# Shaping a nanobody against the tRNA-binding arm of a valyl-tRNA synthetase

A glutamate that takes hydrogen bonds from the binder's backbone sits at the heart of this helical site, with hydrophobic side chains on one side and more acidic residues on the other. The target is a valyl-tRNA synthetase tRNA-binding arm domain-containing protein from the Terrabacteria group, and the binder is a 126-residue nanobody. All structures and binding changes here are computed, not measured in the laboratory.

Target sequence: MLFMDRAELERELDRLKEELEDIKLERYFMLEKTSIHVPGHLRNKYDKEIGKIENRIEKVETELSLLL

Starting nanobody: QVQLVESGGGLVQAGDSLRLSCAASGRRSFRANMGWFRQALGKEREFVAVIFGVFGVTYYTDSVKGRFTISRDNAKNTVYLQMNSLKPEDTAVYYCARINGNSYGDVSHESAYAYWGQGTQVTVSS

Folding the sequences together gives this model.
């Protein structure tokens, strides 16, 4: 059920997209910019965190589409 | 709005310790990717350390490894720089800075950082 107005949802979407870019940068730095092999479980933890944010973005985008 | 406020600078003797704080507020301050830079008189601003927001990965410039520790207190939205075994060469204005996720470049370069504090002076006398 929707508890946020359109402006609030748009701000939340912006926050989520920026958070997604920040965690992708951390992942990129850890996996690509260090000379150390990264354990598979750490890679999975990043992918899970990214997935959580992506799912929330999709939900907010759906809620925005319903507020015409 | 993003606001970064440094504190904890001062005049100390070589070998002393000092802890800098950077209080962050405003949009997306929780678990932000944060770094410290410093600028000595007549020199370019240089990278000191970075801490990433999700898993707390850290990275340091070579000259401070083993002496400086970057850390964070997420409840206070505050990042710290613990500086041990200070040397006269550490004398500088120290800036805290925040990455905005639009750069995949070198996190040790200031162009990766979108928001900056006002700076706090650290002076280490011999």
């Amino acid at each position: 059920m929707l508890f946020m107005d359109r402006a609030e949802l748009e701000r939340e979407l912006d926050r989520l997209k920026e958070e997604l870019e920040d965690i992708k940068l951390e992942r990129y730095f850890m996996l690509e910019k260090t000379s150390i092999h990264v354990p598979g479980h750490l890679r999975n933890k990043y992918d899970k965190e990214i997935g959580k944010i992506e799912n929330r973005i999709e939900k907010v985008e759906t809620e925005l589409s319903l507020l015409l | 709005q993003v606001q970064l406020v440094e504190s904890g600078g001062g005049l100390v003797q070589a070998g002393d310790s000092l802890r800098l704080s950077c209080a962050a507020s405003g949009r997306r301050s929780f678990r932000a990717n944060m770094g410290w830079f410093r600028q000595a008189l007549g020199k370019e601003r240089e990278f000191v350390a970075v801490i990433f927001g999700v898993f707390g990965v850290t990275y340091y410039t070579d000259s401070v490894k083993g002496r400086f520790t970057i850390s964070r207190d997420n409840a206070k939205n505050t990042v710290y720089l613990q500086m041990n075994s200070l040397k006269p060469e550490d004398t500088a204005v120290y800036y805290c800075a925040r990455i905005n996720g639009n750069s995949y470049g070198d996190v040790s370069h200031e162009s990766a950082y979108a928001y900056w504090g006002q700076g706090t002076q650290v002076t280490v006398s011999s």

Numbering is sequential along each chain, not by an antibody scheme. At the start, the binder's CDR1 loop faces the target's Glu18, Glu19 and Asp22, CDR2 surrounds that central glutamate, Glu26, and CDR3 lies over Leu25. Each trial is compared with the baseline, the best design so far. Mutated residues always belong to the binder, and the residues they contact to the target.

## Trial 1: Ser103→Tyr

Ser103 in CDR3 only grazes the target's Leu25. The predicted effect of tyrosine on affinity is detrimental, and the mutation is dropped. The complex has no reliable pose, so contacts cannot explain why.

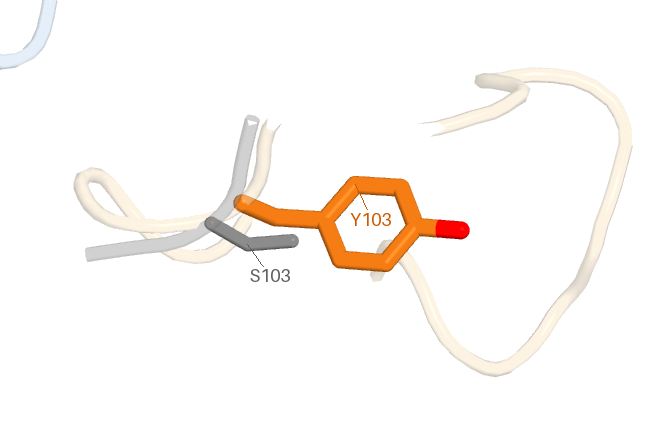
Ser103→Tyr, with no target residue near enough to draw; close-ups show old side chains in gray, new ones in orange and target residues in blue. These views use one predicted model apiece and draw its polar contacts as dashes; the description keeps to bonds found in a majority of the models.

## Trial 2: Val57→Phe

Val57 in CDR2 rests against the target's Met30. Predicted affinity improves with phenylalanine, and this design becomes the baseline. The ring keeps Met30 and also reaches Leu42, probably covering hydrophobic surface that valine is too short to bury. Elsewhere, the binder's Arg31 settles against Glu19.

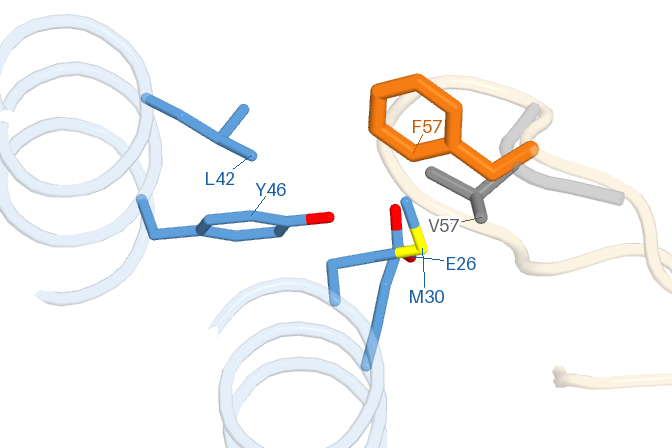
Val57→Phe among the target's Glu26, Met30, Leu42 and Tyr46.

## Trial 3: Arg27→Asn + Phe55→Trp + Gly105→Tyr

Arg27 in CDR1 forms a salt bridge with Glu18. Phe55 in CDR2 lies against Lys45 and Tyr46, its backbone bonded to Glu26, while Gly105 in CDR3 skims Leu25.

The combination is predicted to impair binding and is discarded. Asn27 has no steady partner, Trp55 reaches Glu49 but loses the backbone bond, and Tyr105 adds little. Either lost polar interaction could be responsible.

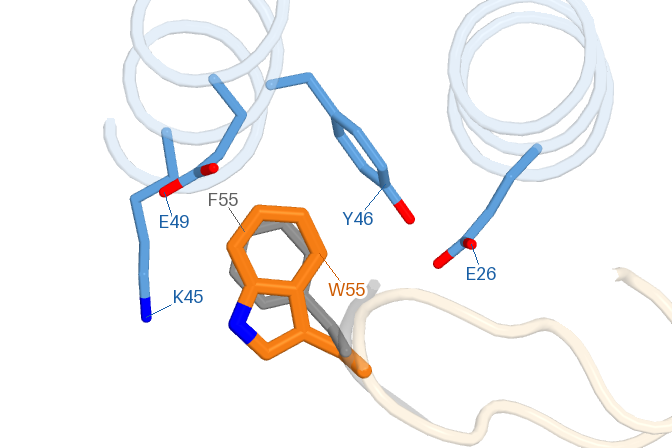
Phe55→Trp beside the target's Glu26, Lys45, Tyr46 and Glu49.

## Trial 4: Phe52→Ser + Tyr104→Phe + Gly105→Arg

Phe52 in CDR2 covers Glu26 and Phe29. In CDR3, Tyr104 brushes Leu25 and Tyr28, and Gly105 brushes Leu25.

The expected effect on affinity is severely detrimental, so the baseline stands. No dependable pose emerges. Removing the central Phe52 ring is a plausible cause, but it cannot be separated from the other mutations.

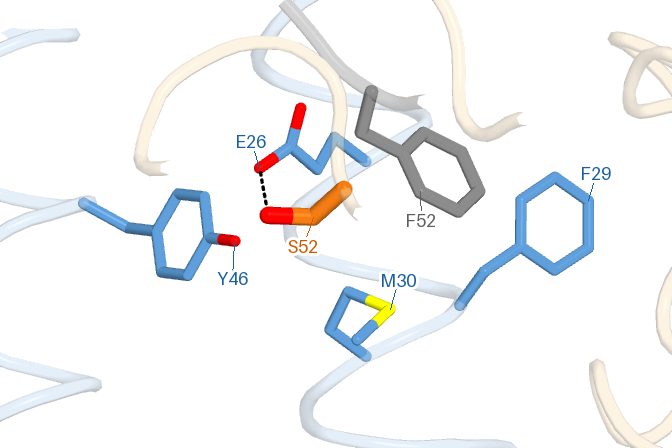
Phe52→Ser near the target's Glu26, Phe29, Met30 and Tyr46.

## Trial 5: Val54→Ser

Val54 in CDR2 contacts Ile23, Glu26 and Glu49, and its backbone bonds to Glu26. With serine, predicted affinity is essentially unchanged, and valine stays for now.

Ser54 keeps Ile23 and the backbone bond, and its hydroxyl bonds to Glu26. This gain may be offset by reduced packing and the loss of the bond from the binder's Gly53 to Glu26.

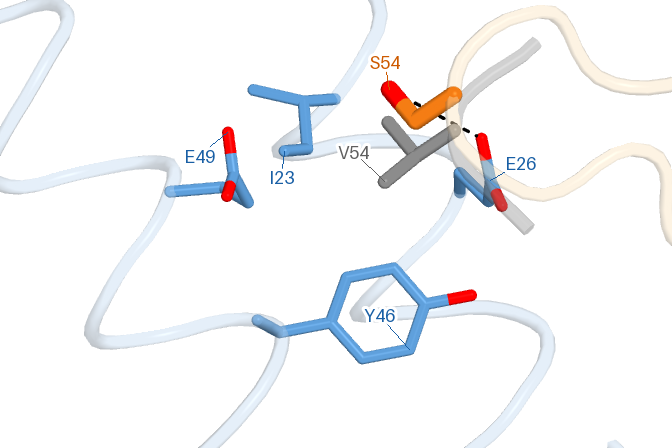
Val54→Ser among the target's Ile23, Glu26, Tyr46 and Glu49.

## Trial 6: Arg28→Tyr + Phe55→Leu + Gly56→Ile

Arg28 in CDR1 sits close to the like-charged Arg15 of the target. Phe55 holds Lys45, Tyr46 and Glu26, and Gly56 lies at the fringe of Glu26.

This set is expected to weaken binding and is rejected. Tyr28 of the binder replaces the repulsion with packing on Arg15, Leu55 adds Leu42, and Ile56 makes little contact. However, the binder's Phe57 loses Leu42, which hints that neighbouring side chains compete for that surface.

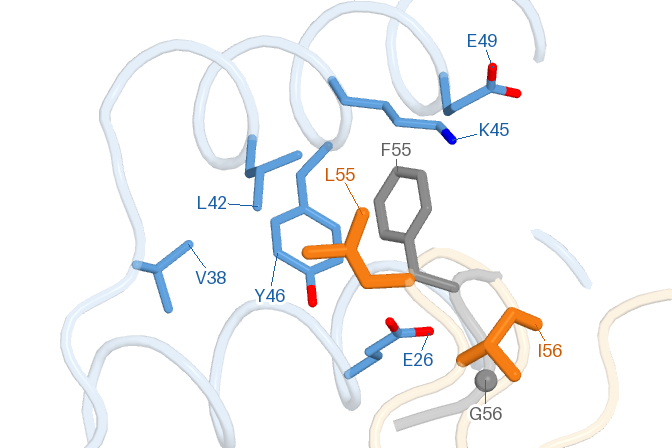
Phe55→Leu + Gly56→Ile near the target's Glu26, Leu42, Lys45 and Tyr46.

## Trial 7: Ala32→Asp + Phe57→Tyr + Tyr59→His

Ala32 in CDR1 is just within reach of Asp22. In CDR2, Phe57 spans Met30 and Leu42, and Tyr59 leans on Phe29.

The modelled effect on affinity is unfavorable, and none of these is kept. Both new rings preserve the packing, and Tyr57 adds a hydrogen bond to Lys45. Asp32 is the likeliest liability, since it puts a negative charge beside the target's Asp22.

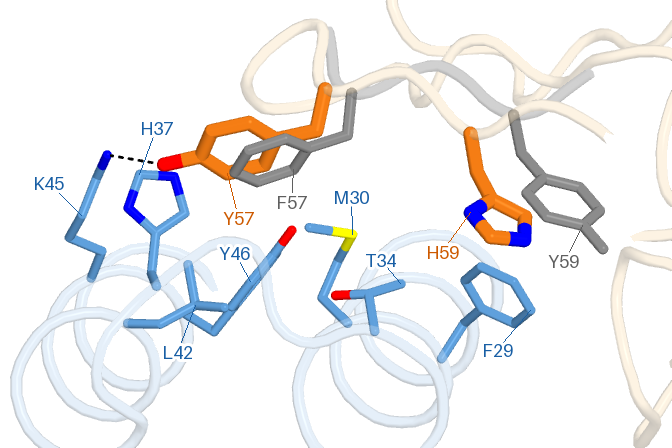
Phe57→Tyr + Tyr59→His by the target's Phe29, Met30, Leu42 and Lys45.

## Trial 8: Tyr59→Asp

Here only Tyr59, with its ring against the target's Phe29, changes. Predicted affinity falls, so tyrosine remains. Asp59 makes no lasting contact, which suggests that a short, charged side chain cannot replace a ring on this hydrophobic surface.

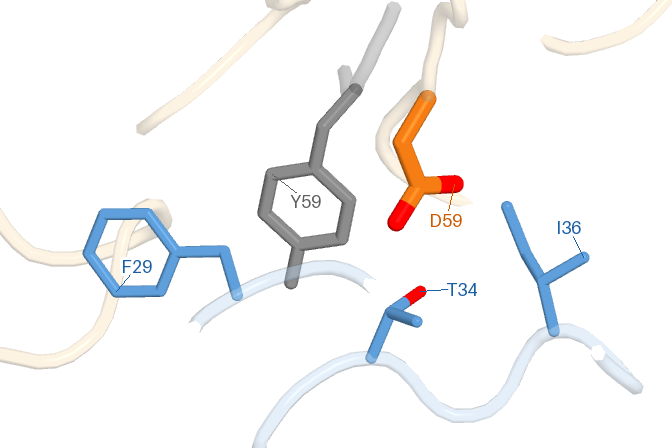
Tyr59→Asp near the target's Phe29, Thr34 and Ile36.

## Trial 9: Phe57→Asn + Ile99→Val + Gly105→Thr

Phe57 bridges Met30 and Leu42. In CDR3, Ile99 presses on Leu25, which Gly105 hardly reaches.

The mutations are predicted to impair binding and are set aside. Asn57 keeps Met30 and bonds to Glu26 and Tyr46, but gives up Leu42, while the binder's Gly53 loses its bond to Glu26. Val99 retains Leu25, and Thr105 stays peripheral. As in trial 2, position 57 appears to benefit from a large ring, although it is not isolated here.

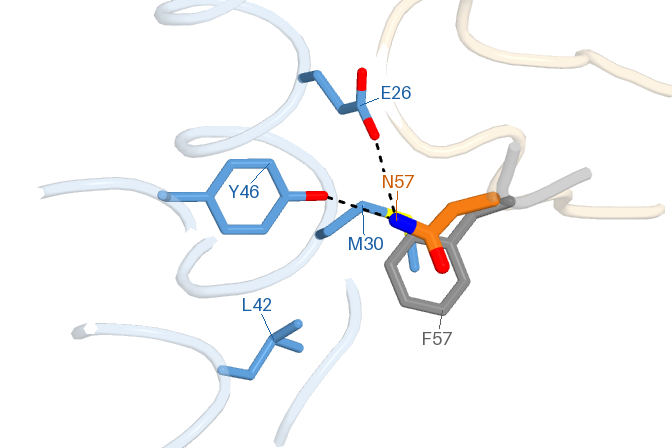
Phe57→Asn among the target's Glu26, Met30, Leu42 and Tyr46.

## Trial 10: Arg28→Gly + Tyr59→Ser + Gly101→Thr

The binder's Arg28 is near Arg15, Tyr59 rests on Phe29, and Gly101 in CDR3 skirts Glu21, Asp22 and Leu25.

The computed effect on affinity is detrimental, leaving the baseline in place. Gly28 and Thr101 make only glancing contacts, and Ser59 lets go of Phe29. That loss echoes trial 8 and may account for part of the decline.

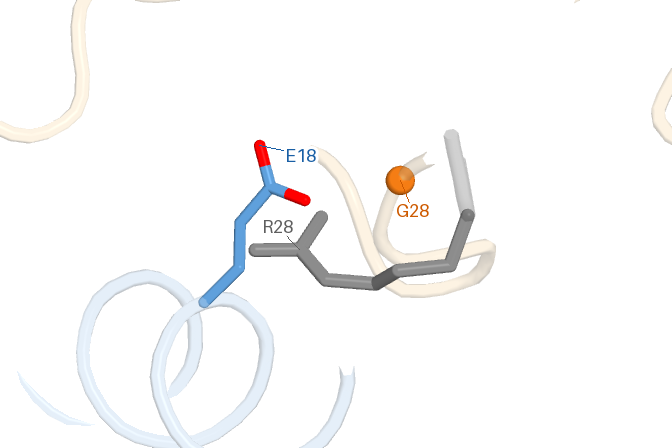
Arg28→Gly near the target's Glu18, with the old binder laid onto the new pose.

## Trial 11: Phe30→Arg + Val54→Ser + Asn102→Gly

Phe30 in CDR1 has no steady partner, Val54 sits among Ile23, Glu26 and Glu49, and Asn102 in CDR3 grazes Glu21.

Predicted affinity rises, and all three mutations enter the baseline. Arg30 lies against Glu19, Ser54 again bonds to Glu26, and Gly102 remains marginal. The binder's Ser29 also engages Glu18 and Asp22, and its Arg31 reaches Ile53. Since Ser54 alone is neutral, the gain probably involves the other mutations, perhaps through a better fit of CDR1 to the acidic surface.

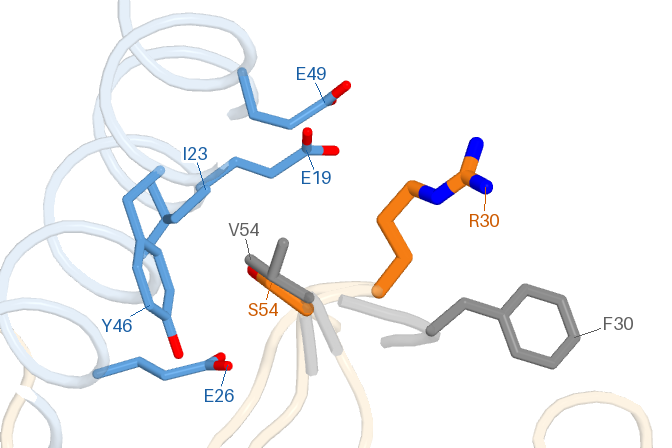
Phe30→Arg + Val54→Ser by the target's Glu19, Ile23, Glu26 and Glu49.

## Trial 12: Arg31→Leu + Asn33→Pro + Phe57→Gly

In CDR1, Arg31 forms salt bridges with Glu19 and Glu49 and touches Ile53, while Asn33 bonds to the backbone of Asp22. Phe57 covers Met30 and Leu42.

This combination is predicted to damage binding severely and is discarded. Leu31 still touches Glu19 but cannot pair with its charge, Pro33 trades the hydrogen bond for contact with Leu25, and Gly57 offers only a backbone bond to Glu26. The binder's Arg98 also loses its salt bridge to Glu18. These losses probably compound.

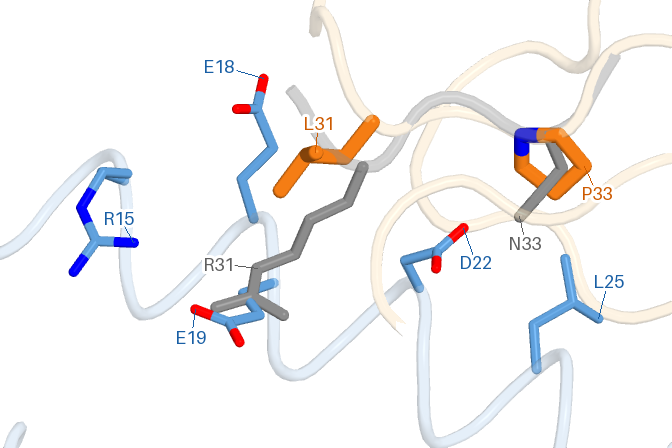
Arg31→Leu + Asn33→Pro near the target's Glu19, Asp22 and Leu25, with the old binder laid onto the new pose.

## Trial 13: Ile99→Val

Ile99 sits against the target's Leu25. No real effect on affinity is expected from shortening it, and isoleucine is retained. Val99 still reaches Leu25, so the extra carbon seems dispensable. The binder's Arg30 slips off Glu19 without evident cost.

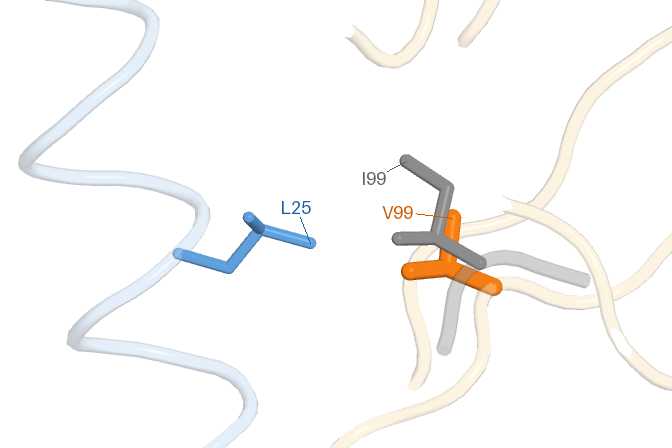
Ile99→Val beside the target's Leu25.

## Trial 14: Ser54→Arg + Phe55→Tyr + Tyr104→Asp

Ser54 touches Ile23 and bonds to Glu26, and Phe55 lies along Lys45, Tyr46 and Glu49. Tyr104 now packs against the target's Lys24, Leu25 and Tyr28.

Modelled affinity is reduced, so the baseline holds. Arg54 gains a salt bridge to Glu49 and Tyr55 keeps most of the old contacts, but Asp104 disengages. Losing that ring plausibly outweighs the new charge pair, although CDR1 contacts also rearrange.

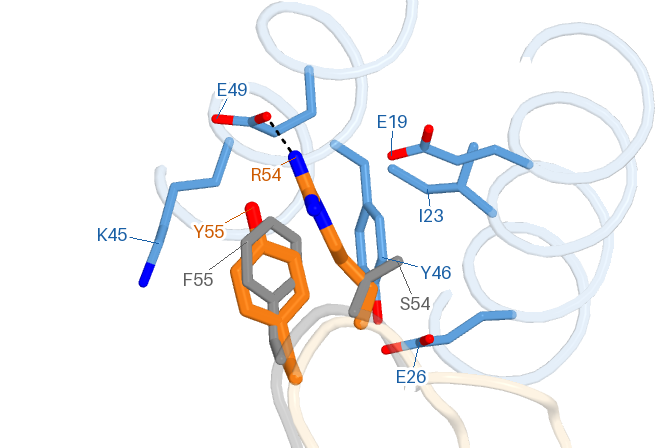
Ser54→Arg + Phe55→Tyr among the target's Ile23, Glu26, Lys45, Tyr46 and Glu49.

## Trial 15: Asn33→Ala + Phe55→Leu + Gly101→Arg

Asn33 bonds to the Asp22 backbone, Phe55 contacts Glu26, Lys45, Tyr46 and Glu49, and Gly101 hovers near Glu21 and Asp22.

The set is predicted to weaken binding greatly and is rejected. Arg101 forms salt bridges with Glu18 and Asp22, but Ala33 loses contact and Leu55 no longer reaches Glu49. The binder's Arg31 also parts from Glu49, and its Gly53 from Glu26. As in trial 12, Asn33 is replaced, which makes it a suspect without proving its role.

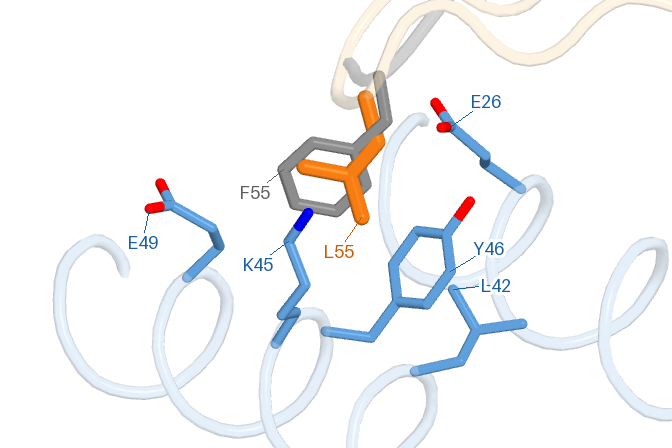
Phe55→Leu near the target's Glu26, Lys45, Tyr46 and Glu49.

## Trial 16: Ser108→Ile

Ser108 in CDR3 has no steady contact with the target. Isoleucine has no appreciable predicted effect on affinity and is not adopted. It too stays clear of the interface. Nearby, the binder's Asp106 gains a salt bridge to Lys33 while Tyr104 leaves Leu25 and Tyr28, changes that may cancel.

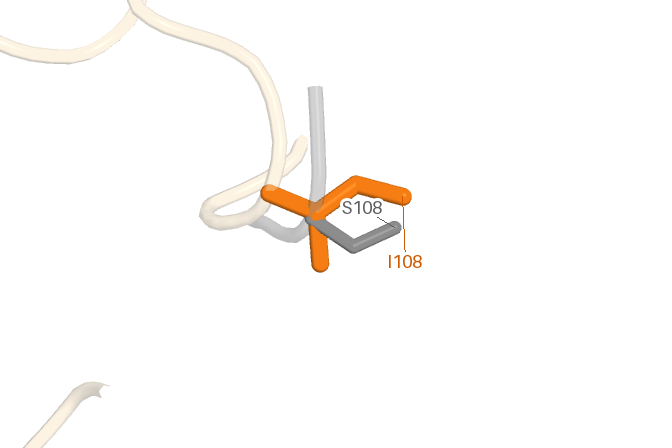
Ser108→Ile, with no target residue near enough to draw.

## Trial 17: Arg31→Ala + Ser54→Val + Ser103→Leu

Arg31 links Glu19 and Glu49, Ser54 bonds to Glu26, and Ser103 skims Leu25.

Expected affinity declines, and the baseline is kept. Ala31 makes no lasting contact, Val54 recovers its earlier packing, and Leu103 merely brushes Glu21. Because valine and serine are interchangeable in trial 5, the lost Arg31 salt bridges are the more likely explanation.

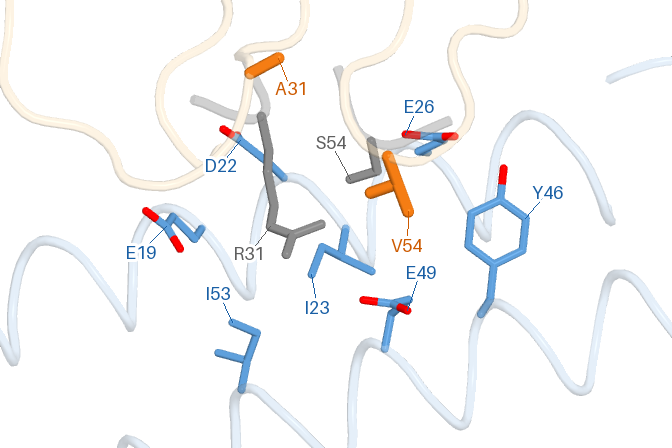
Arg31→Ala + Ser54→Val near the target's Glu19, Ile23, Glu26 and Glu49.

## Trial 18: Asn100→Ala + Gly101→Arg + Ser103→Tyr

These CDR3 residues have only glancing contacts: Asn100 and Ser103 with Leu25, and Gly101 with Glu21 and Asp22.

Together the mutations are predicted to improve binding, and they join the baseline. Ala100 has no steady partner, Arg101 forms salt bridges with Asp14 and Glu21 and lies against Glu18, and Tyr103 covers Leu25. The binder's Arg28 also pairs with Asp22, while its Ser29 and Arg30 lose contacts.

Tyr103 fares poorly alone in trial 1, as does the set containing Arg101 in trial 15. Their value therefore seems to depend on context, perhaps on a loop shape allowed by Ala100 and Gly102.

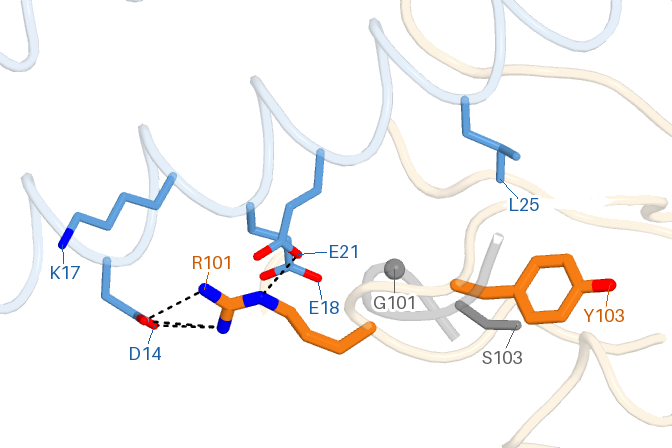
Gly101→Arg + Ser103→Tyr by the target's Asp14, Glu18, Glu21 and Leu25, with the old binder laid onto the new pose.

## The resulting design

The best design is that of trial 18, carrying Phe30→Arg + Val54→Ser + Val57→Phe + Asn100→Ala + Gly101→Arg + Asn102→Gly + Ser103→Tyr. It is predicted to bind far better than the starting nanobody, with a confidently modelled interface.

Final sequence: QVQLVESGGGLVQAGDSLRLSCAASGRRSRRANMGWFRQALGKEREFVAVIFGSFGFTYYTDSVKGRFTISRDNAKNTVYLQMNSLKPEDTAVYYCARIARGYYGDVSHESAYAYWGQGTQVTVSS

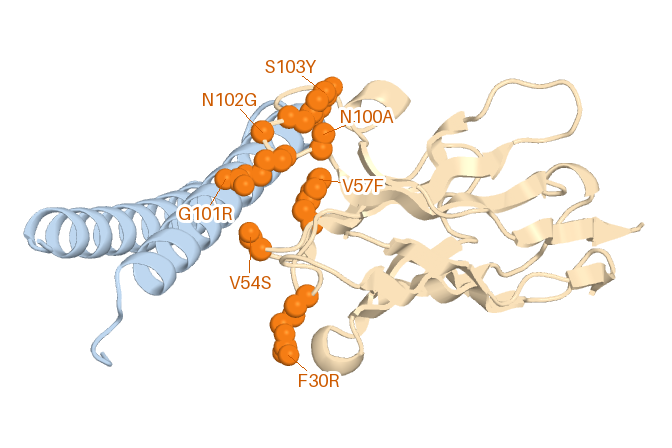
The final complex, with the target in pale blue, the binder in pale orange and side chains that differ from the start as orange spheres.

## What this target wants

The predictions favor positive charge opposite the target's Asp14, Glu18, Glu21 and Asp22, supplied by the binder's Arg27, Arg28, Arg98 and Arg101. Arg31 and Asn33 also seem worth preserving, though neither is tested alone.

Around the target's Glu26, they favor backbone hydrogen bonds from binder positions 54 to 57, with serine or valine at 54. The binder's Phe55 covers Ile23, Lys45, Tyr46 and Glu49, while Phe52, Phe57 and Tyr59 gather around Phe29. Single mutations support rings at 57 and 59, although Phe57 ends up on Glu26, Phe29 and Met30 rather than Leu42. The target's Leu25 suits hydrophobic cover from isoleucine or valine at 99, Tyr104, Val107 and, in a suitable loop, Tyr103.

The predictions argue against replacing interface rings with small or polar residues, placing an acid beside the target's Asp22, or accepting a new salt bridge at the expense of established contacts.